# A nanobody interface with a methyltransferase DNA-binding domain

The starting design was a 124-residue nanobody modelled against a bacterial protein containing a methylated-DNA-[protein]-cysteine S-methyltransferase DNA-binding domain. All structures and binding outcomes described here were computed, not measured.

Target sequence: MASVSDDDVERVRELVAAIPVGRVTTYGDLAAAAGLSSPRIVGWIMRTDSADLPWHRVISASGRPAAHLADRQLERLRAEGVAVHAGRVALRAHRWAP

Starting design: EVQLLESGGGEVQPGGSLRLSCAASGFSVSTSLMSWYRQAPGKQREWVSIILRSGLIYYAESVKGRFTISRDNAKNTLYLQMSSLRAEDTAVYYCARTVIGSRSSREPPVKYYWGQGTLVTVKP

A model of the two together, with the target as the first chain:
């Protein structure tokens, strides 16, 4: 695992919790906000420490959901009023980048 | 019992300044994520600023350089210092508390608490 401190994990967790209902944030947006060198580090944190967070609001820069959670993620986003077209989230309309 | 009470709103001319306060009770501002949001007439509520438990601070792009979030842990109060105010800053401003669990435990889902809001009007 790339160099991930407890402080990095807590910072990412706090930022994910801050994503407003009906907004989405990319892994890259979180990495930049948390001062991390790579979106991949955020991905590792999300896999291990995000079950209690609005994980569905974190998405790739392409707007495509995680393949194995796609239906659940898109269902939750639609319930929050997030536009989805052809399996992609409408990032321009819903993006939150702290 | 958690309470958030905003104050400090009012009318101001363009270019003016205001300081909003959010007096908190029932919890310590240092143990939670504290945020400011605003809602203009006919618009959805939008995020303005956040201060993390660590003290790290982030701002919406539209307010960077003009607004400053801070907290006074001894007074248990969150502040938003607003300067260079513009007509588009007219909104009801809300203080918000976000509670998240610890990494070391299976805590309940994230909880959000909102104050009643304080109106800021920037004259055209």
């Amino acid at each position: 695992m790339a160099s991930v401190s407890d402080d990095d994990v807590e910072r990412v967790r706090e930022l994910v919790a801050a994503i407003p209902v009906g907004r989405v944030t990319t892994y890259g947006d979180l990495a930049a906000a948390a001062g991390l060198s790579s979106p991949r580090i955020v991905g590792w944190i999300m896999r291990t420490d995000s079950a209690d967070l609005p994980w569905h609001r974190v998405i790739s820069a392409s707007g495509r959901p995680a393949a194995h959670l796609a239906d659940r993620q898109l269902e939750r986003l639609r319930a929050e009023g997030v536009a989805v077209h052809a399996g992609r989230v409408a990032l321009r309309a819903h993006r939150w980048a702290p | 019992e958690v309470q958030l009470l905003e104050s400090g709103g009012g009318e101001v001319q363009p270019g003016g300044s205001l300081r909003l306060s959010c007096a908190a009770s029932g919890f310590s501002v240092s143990t939670s994520l504290m945020s400011w949001y605003r809602q203009a007439p006919g618009k959805q509520r939008e995020w303005v600023s956040i201060i993390l438990r660590s003290g790290l601070i982030y701002y919406a792009e539209s307010v960077k350089g003009r607004f400053t979030i801070s907290r006074d842990n001894a007074k248990n109060t969150l502040y938003l210092q607003m300067s260079s105010l513009r007509a588009e800053d007219t909104a009801v401003y809300y203080c918000a508390r976000t509670v998240i669990g610890s990494r070391s435990s299976r805590e309940p889902p994230v909880k959000y608490y909102w104050g009643q809001g304080t109106l800021v009007t920037v004259k055209p």

Numbering is sequential along each chain, not by an antibody scheme, and residues are the binder's unless assigned to the target.

The nanobody lay across the target helix bearing E10 to A18. L33 of CDR1 and L52 of CDR2 rested on target E14, R53 formed salt bridges with target E10 and E14, and Y58 met target L15, A33 and P98. In CDR3, I100 covered the helix, R103 paired with target D6 and D49, and V110 touched target L53. Framework W47 lay against target P20 and W96. Each variant was compared with the reference, the best design at that point.

## CDR3 and CDR2 along the target helix

According to the prediction, R103D with P109Y made the binder no better or worse at holding the target, and the start remained the reference. D103 lost the salt bridges to target D6 and D49, while Y109, like the proline, only grazed target D52. A new bridge between E107 and target R76 may have compensated.

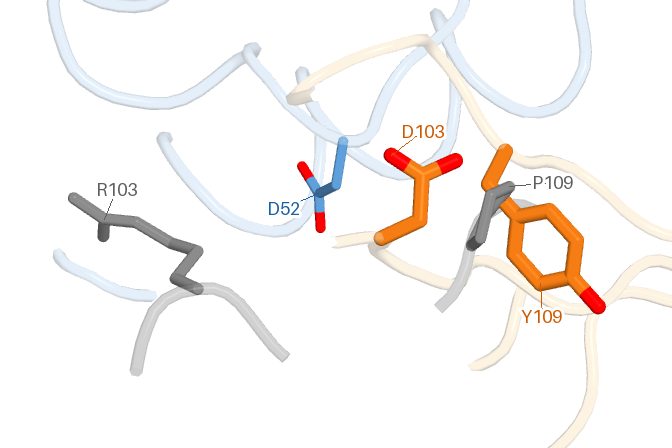
R103D and P109Y near target D52, with the old binder laid onto the new pose (old side chains gray, new ones orange, target residues blue). The close-ups each come from a single predicted structure, whose polar contacts are dashed; the discussion ignores those that don't recur across predictions.

The Y112W variant was judged an improved binder in the model and became the reference. The tyrosine's hydrogen bond to the backbone of target A17 gave way to packing on target A18, while Y37 gained contact with target P20 and T98 with target A17. Alanines leave a shallow nonpolar surface, which the broad indole probably covered better.

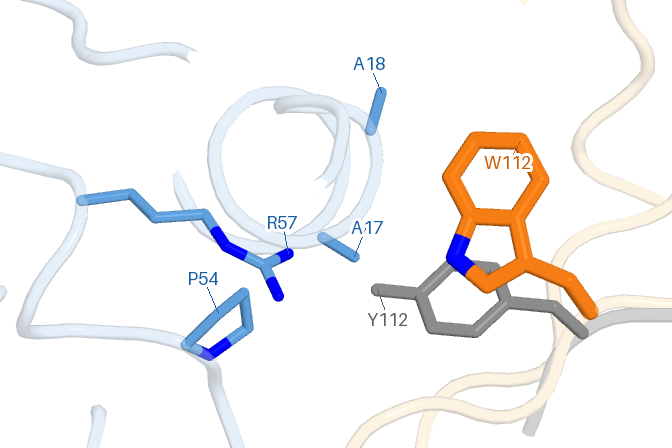
Y112W beside target A17, A18, P54 and R57.

The paired swaps I50L and L52H hurt predicted binding and were dropped. Position 50 stayed marginal. H52 gained a hydrogen bond to target E14 but shifted from target L15 to R11, and R53 lost its backbone hydrogen bond to target E14. A polar ring may have replaced leucine poorly, although neither swap was tested alone.

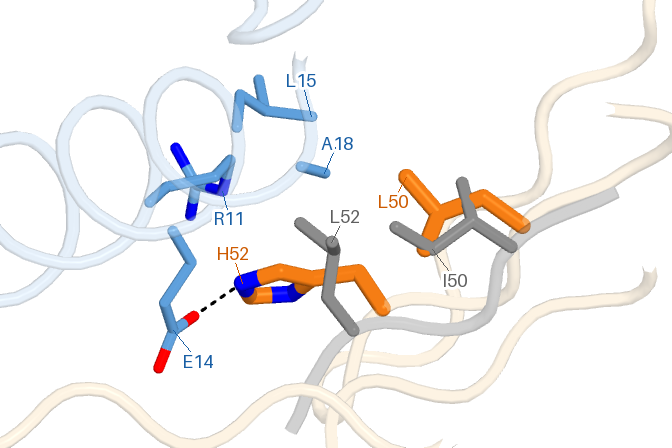
L52H and I50L with target R11, E14, L15 and A18.

The computed effect of G101R with P109L was neutral, and neither was kept. L109 settled against target D52, but position 101 lost its backbone hydrogen bond to target R13, and R103 its bridge to target D49. The gain and losses may have cancelled.

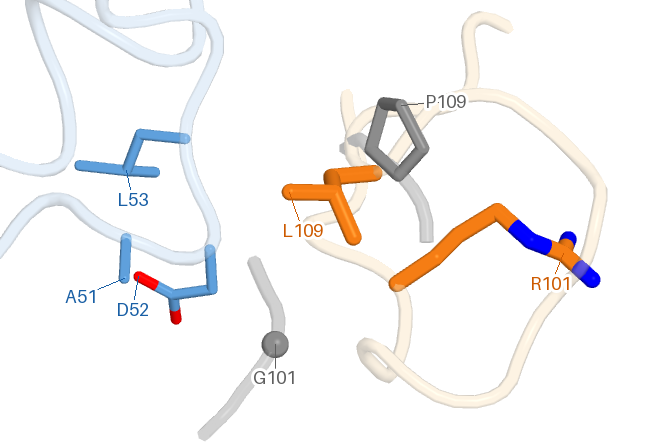
P109L and G101R near target A51, D52 and L53.

## The surface from target E14 to A18

Y58I with T98L seemed to diminish predicted affinity greatly, so the reference stood. I58 still touched target L15 and P98 but lost both packing and the hydrogen bond at target A33. L98 extended from target A17 to A18, while V110 left target L53. Either swap could have disturbed the fit.

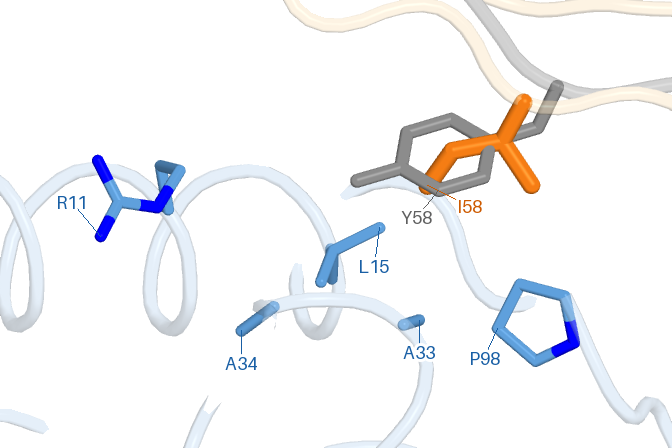
Y58I among target R11, L15, A33, A34 and P98.

Introducing L52Y alone brought a steep decline in modelled binding, and it was discarded. The tyrosine kept leucine's contacts with target E14 and L15 and added target A18. However, L56 lost target R11, and Y58 no longer packed against target L15 and A33. The larger ring apparently gained its own contact by displacing its neighbours.

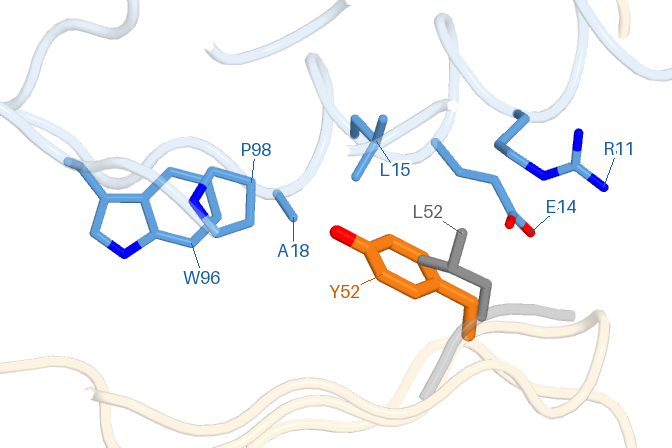
L52Y with target R11, E14, L15, A18, W96 and P98.

Combining L52Y with R103Q was predicted to make the binder far worse at holding the target, and the pair was rejected. The complex could not be placed reliably, leaving the fate of the old contacts, including R103's bridge to target D49, unknown. Since L52Y had been damaging alone, the result said little about glutamine.

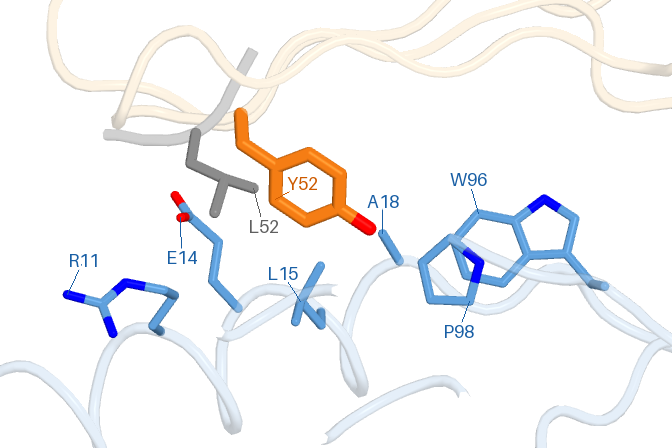
L52Y, from the variant also carrying R103Q, near target E14, L15 and A18.

For T98I with R106P, the computed verdict was an improved binder, and both swaps entered the reference. I98 covered target A17 and A18, where threonine had reached only the former. P106 rested on target D52, whereas arginine had made no lasting contact, and S102 and R103 gained backbone hydrogen bonds to target R13 and E10, respectively. Better nonpolar cover, a stiffer loop or both could have been responsible.

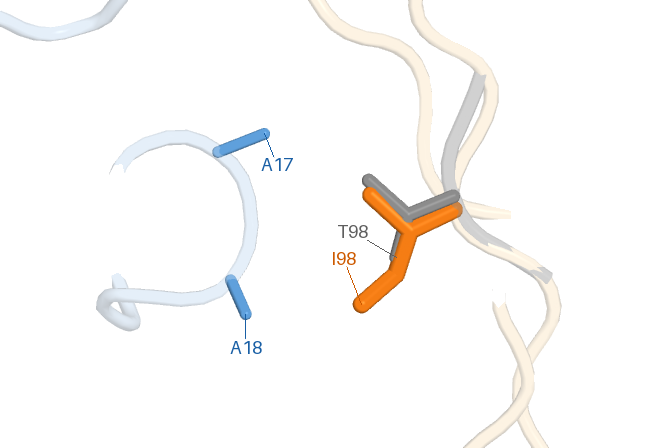
T98I beside target A17 and A18.

The I50P swap severely hurt predicted binding and was not retained. Isoleucine had only brushed target A18 and proline made no stable contact, so direct contacts explained little. Proline lacks a backbone amide hydrogen and may have distorted the strand supporting CDR2.

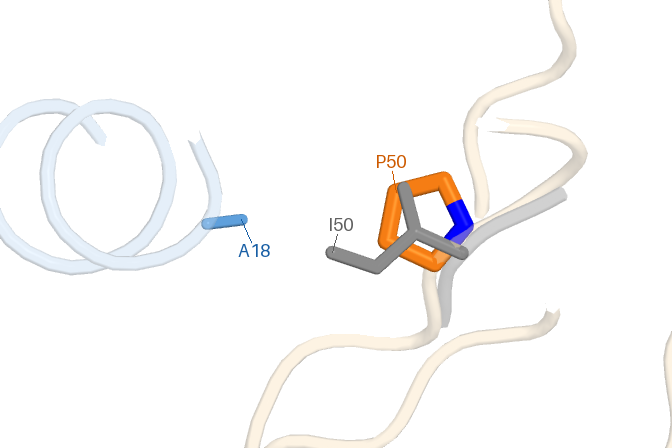
I50P near target A18.

Against the reference, the modelled effect of Y58V with S102D was a reduction in binding, and both were dropped. V58 kept only target P98, losing target L15 and A33. D102 lost the backbone hydrogen bond to target R13, and R103 switched its bridge from target D6 to E10. With both loops altered, the cost could not be assigned to either.

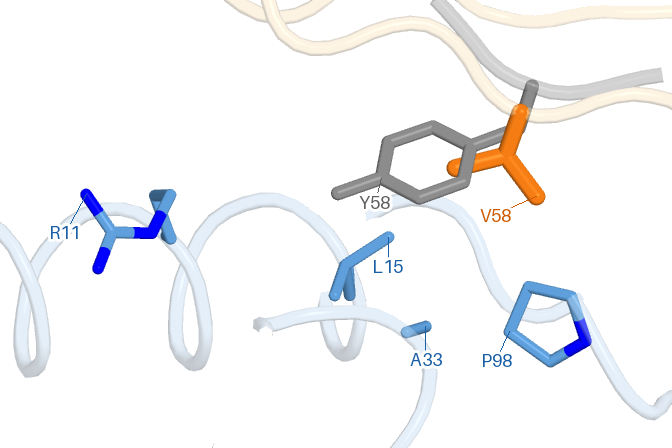
Y58V with target R11, L15, A33 and P98.

## The target D52 loop and the CDR2 flank

I57T with P109N appeared to enhance predicted affinity, and this variant became the reference. Neither residue at 57 engaged the target steadily. Where proline had only skimmed target D52, N109 formed a backbone-to-backbone hydrogen bond with it. Replacing proline frees an amide hydrogen, a plausible source of the gain, although an indirect contribution from T57 was not excluded.

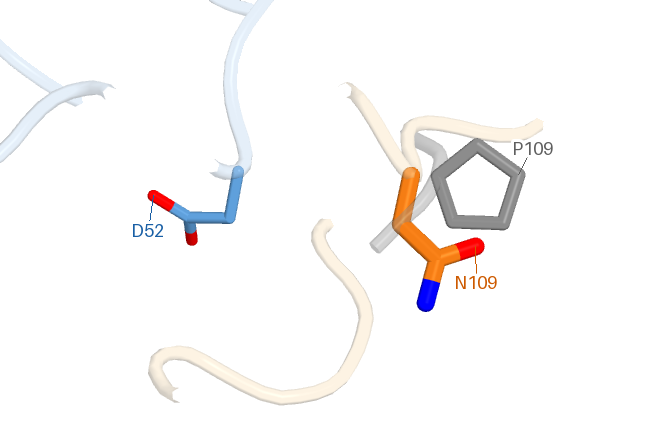
P109N beside target D52.

Introducing R53G and S105L produced no clear shift in computed binding, and the reference stayed. G53 gave up the salt bridge and packing with target E14 but retained the backbone hydrogen bond. Position 105 remained at the fringe of target A51 and D52. The bridge was perhaps worth little, as is common for charges exposed to water.

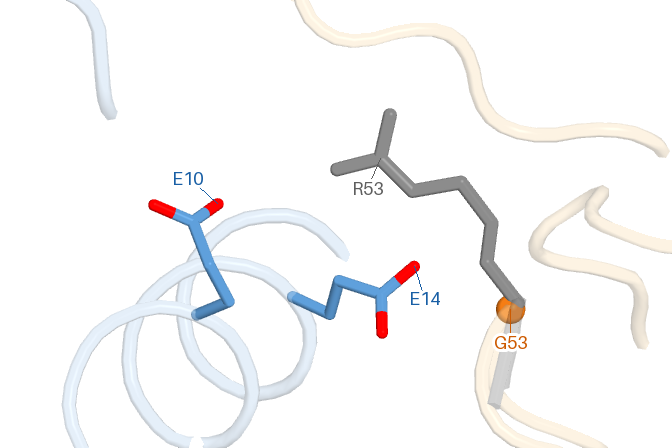
R53G near target E10 and E14.

In the prediction, L52F with R103Y left the binder much worse at holding the target, and neither was adopted. L52 had lain against target E14 and L15, and R103 had paired with target E10 and D49, but no dependable arrangement emerged for their replacements. The outcome was consistent with poor tolerance of aromatic rings at 52, without isolating that cause.

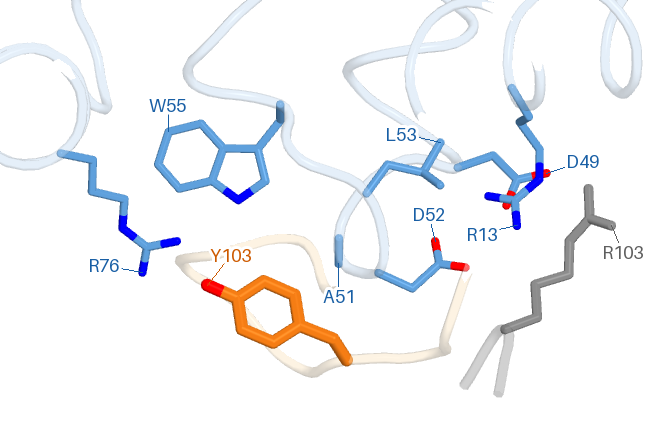
R103Y, with the variant laid onto the earlier design's pose, near target R13, D49, D52 and W55.

The variant carrying L52I and Y58P was modelled as an equivalent binder and did not replace the reference. I52 held target E14 and exchanged target L15 for R11, while P58 kept only target P98. This suggested that another aliphatic residue could serve at 52 and that tyrosine was dispensable at 58.

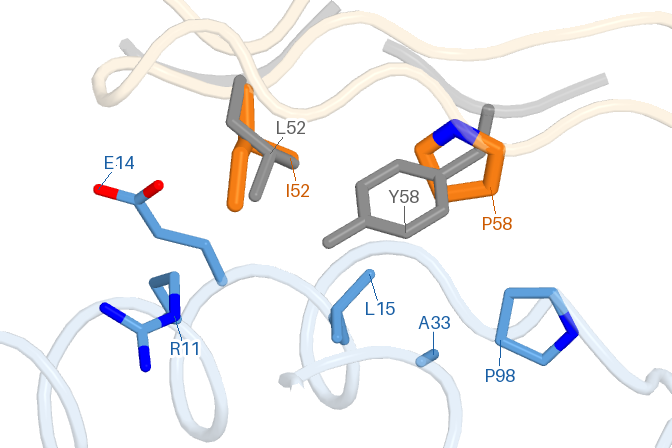
Y58P and L52I with target R11, E14, L15, A33 and P98.

The L56I and N109R swaps were together neutral for predicted binding and were not carried forward. I56 touched target R11 as leucine had, and R109 preserved the backbone hydrogen bond with target D52, as expected of an interaction that needs no particular side chain.

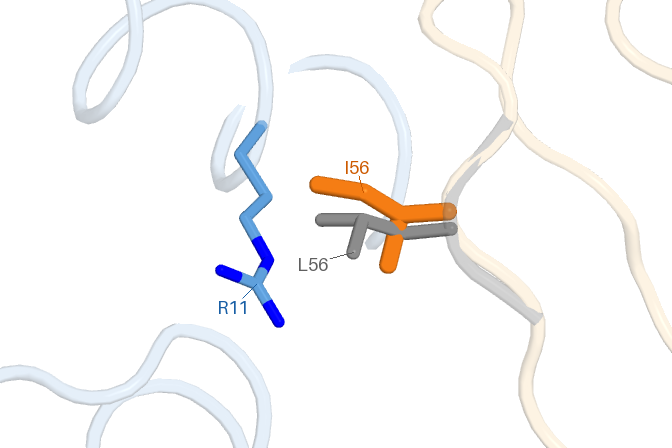
L56I beside target R11.

The computed effect of Y58L alone was neutral, leaving the reference unchanged. Leucine packed against target A33 and P98 but lost the hydrogen bond and the contact with target L15. Loss of that bond was therefore unlikely, by itself, to explain the earlier declines involving position 58.

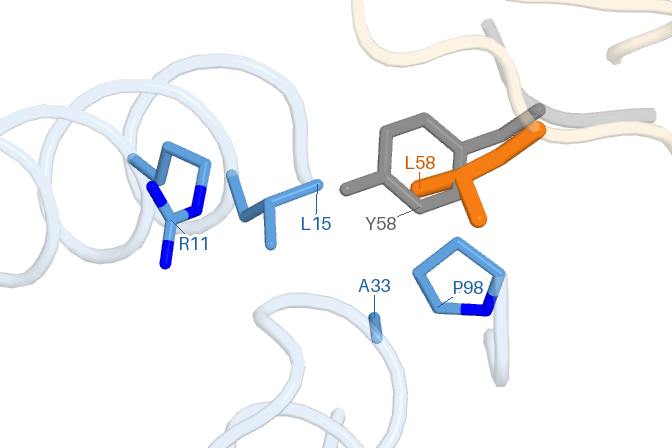
Y58L among target R11, L15, A33 and P98.

## The interface as a whole

The best design carried I57T, T98I, R106P, P109N and Y112W, and was predicted to bind far better than the start, with a confidently modelled interface.

Final design: EVQLLESGGGEVQPGGSLRLSCAASGFSVSTSLMSWYRQAPGKQREWVSIILRSGLTYYAESVKGRFTISRDNAKNTLYLQMSSLRAEDTAVYYCARIVIGSRSSPEPNVKWYWGQGTLVTVKP

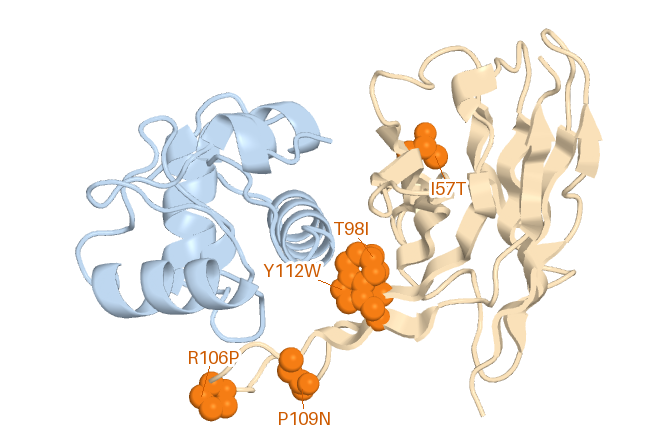
The final complex, with the target pale blue, the binder pale orange and side chains that differ from the start as orange spheres.

The predictions favored nonpolar cover over target A17 and A18, most clearly from tryptophan at 112 and, in a paired swap, isoleucine at 98. They favored a compact aliphatic residue at 52 against target E14 and L15. On the target loop, they supported proline at 106 and a non-proline residue at 109 whose backbone could bond to target D52, although both gains came with partner swaps. I100, P108 and V110 covered target L53, while R103 and E107 supplied complementary charges.

Variants lacking the salt bridges of R53 or R103, or the hydroxyl of Y58, could match their references, so these features seemed less critical than their contacts implied. The changes the predictions most clearly disfavored were an aromatic ring at 52 and proline at 50.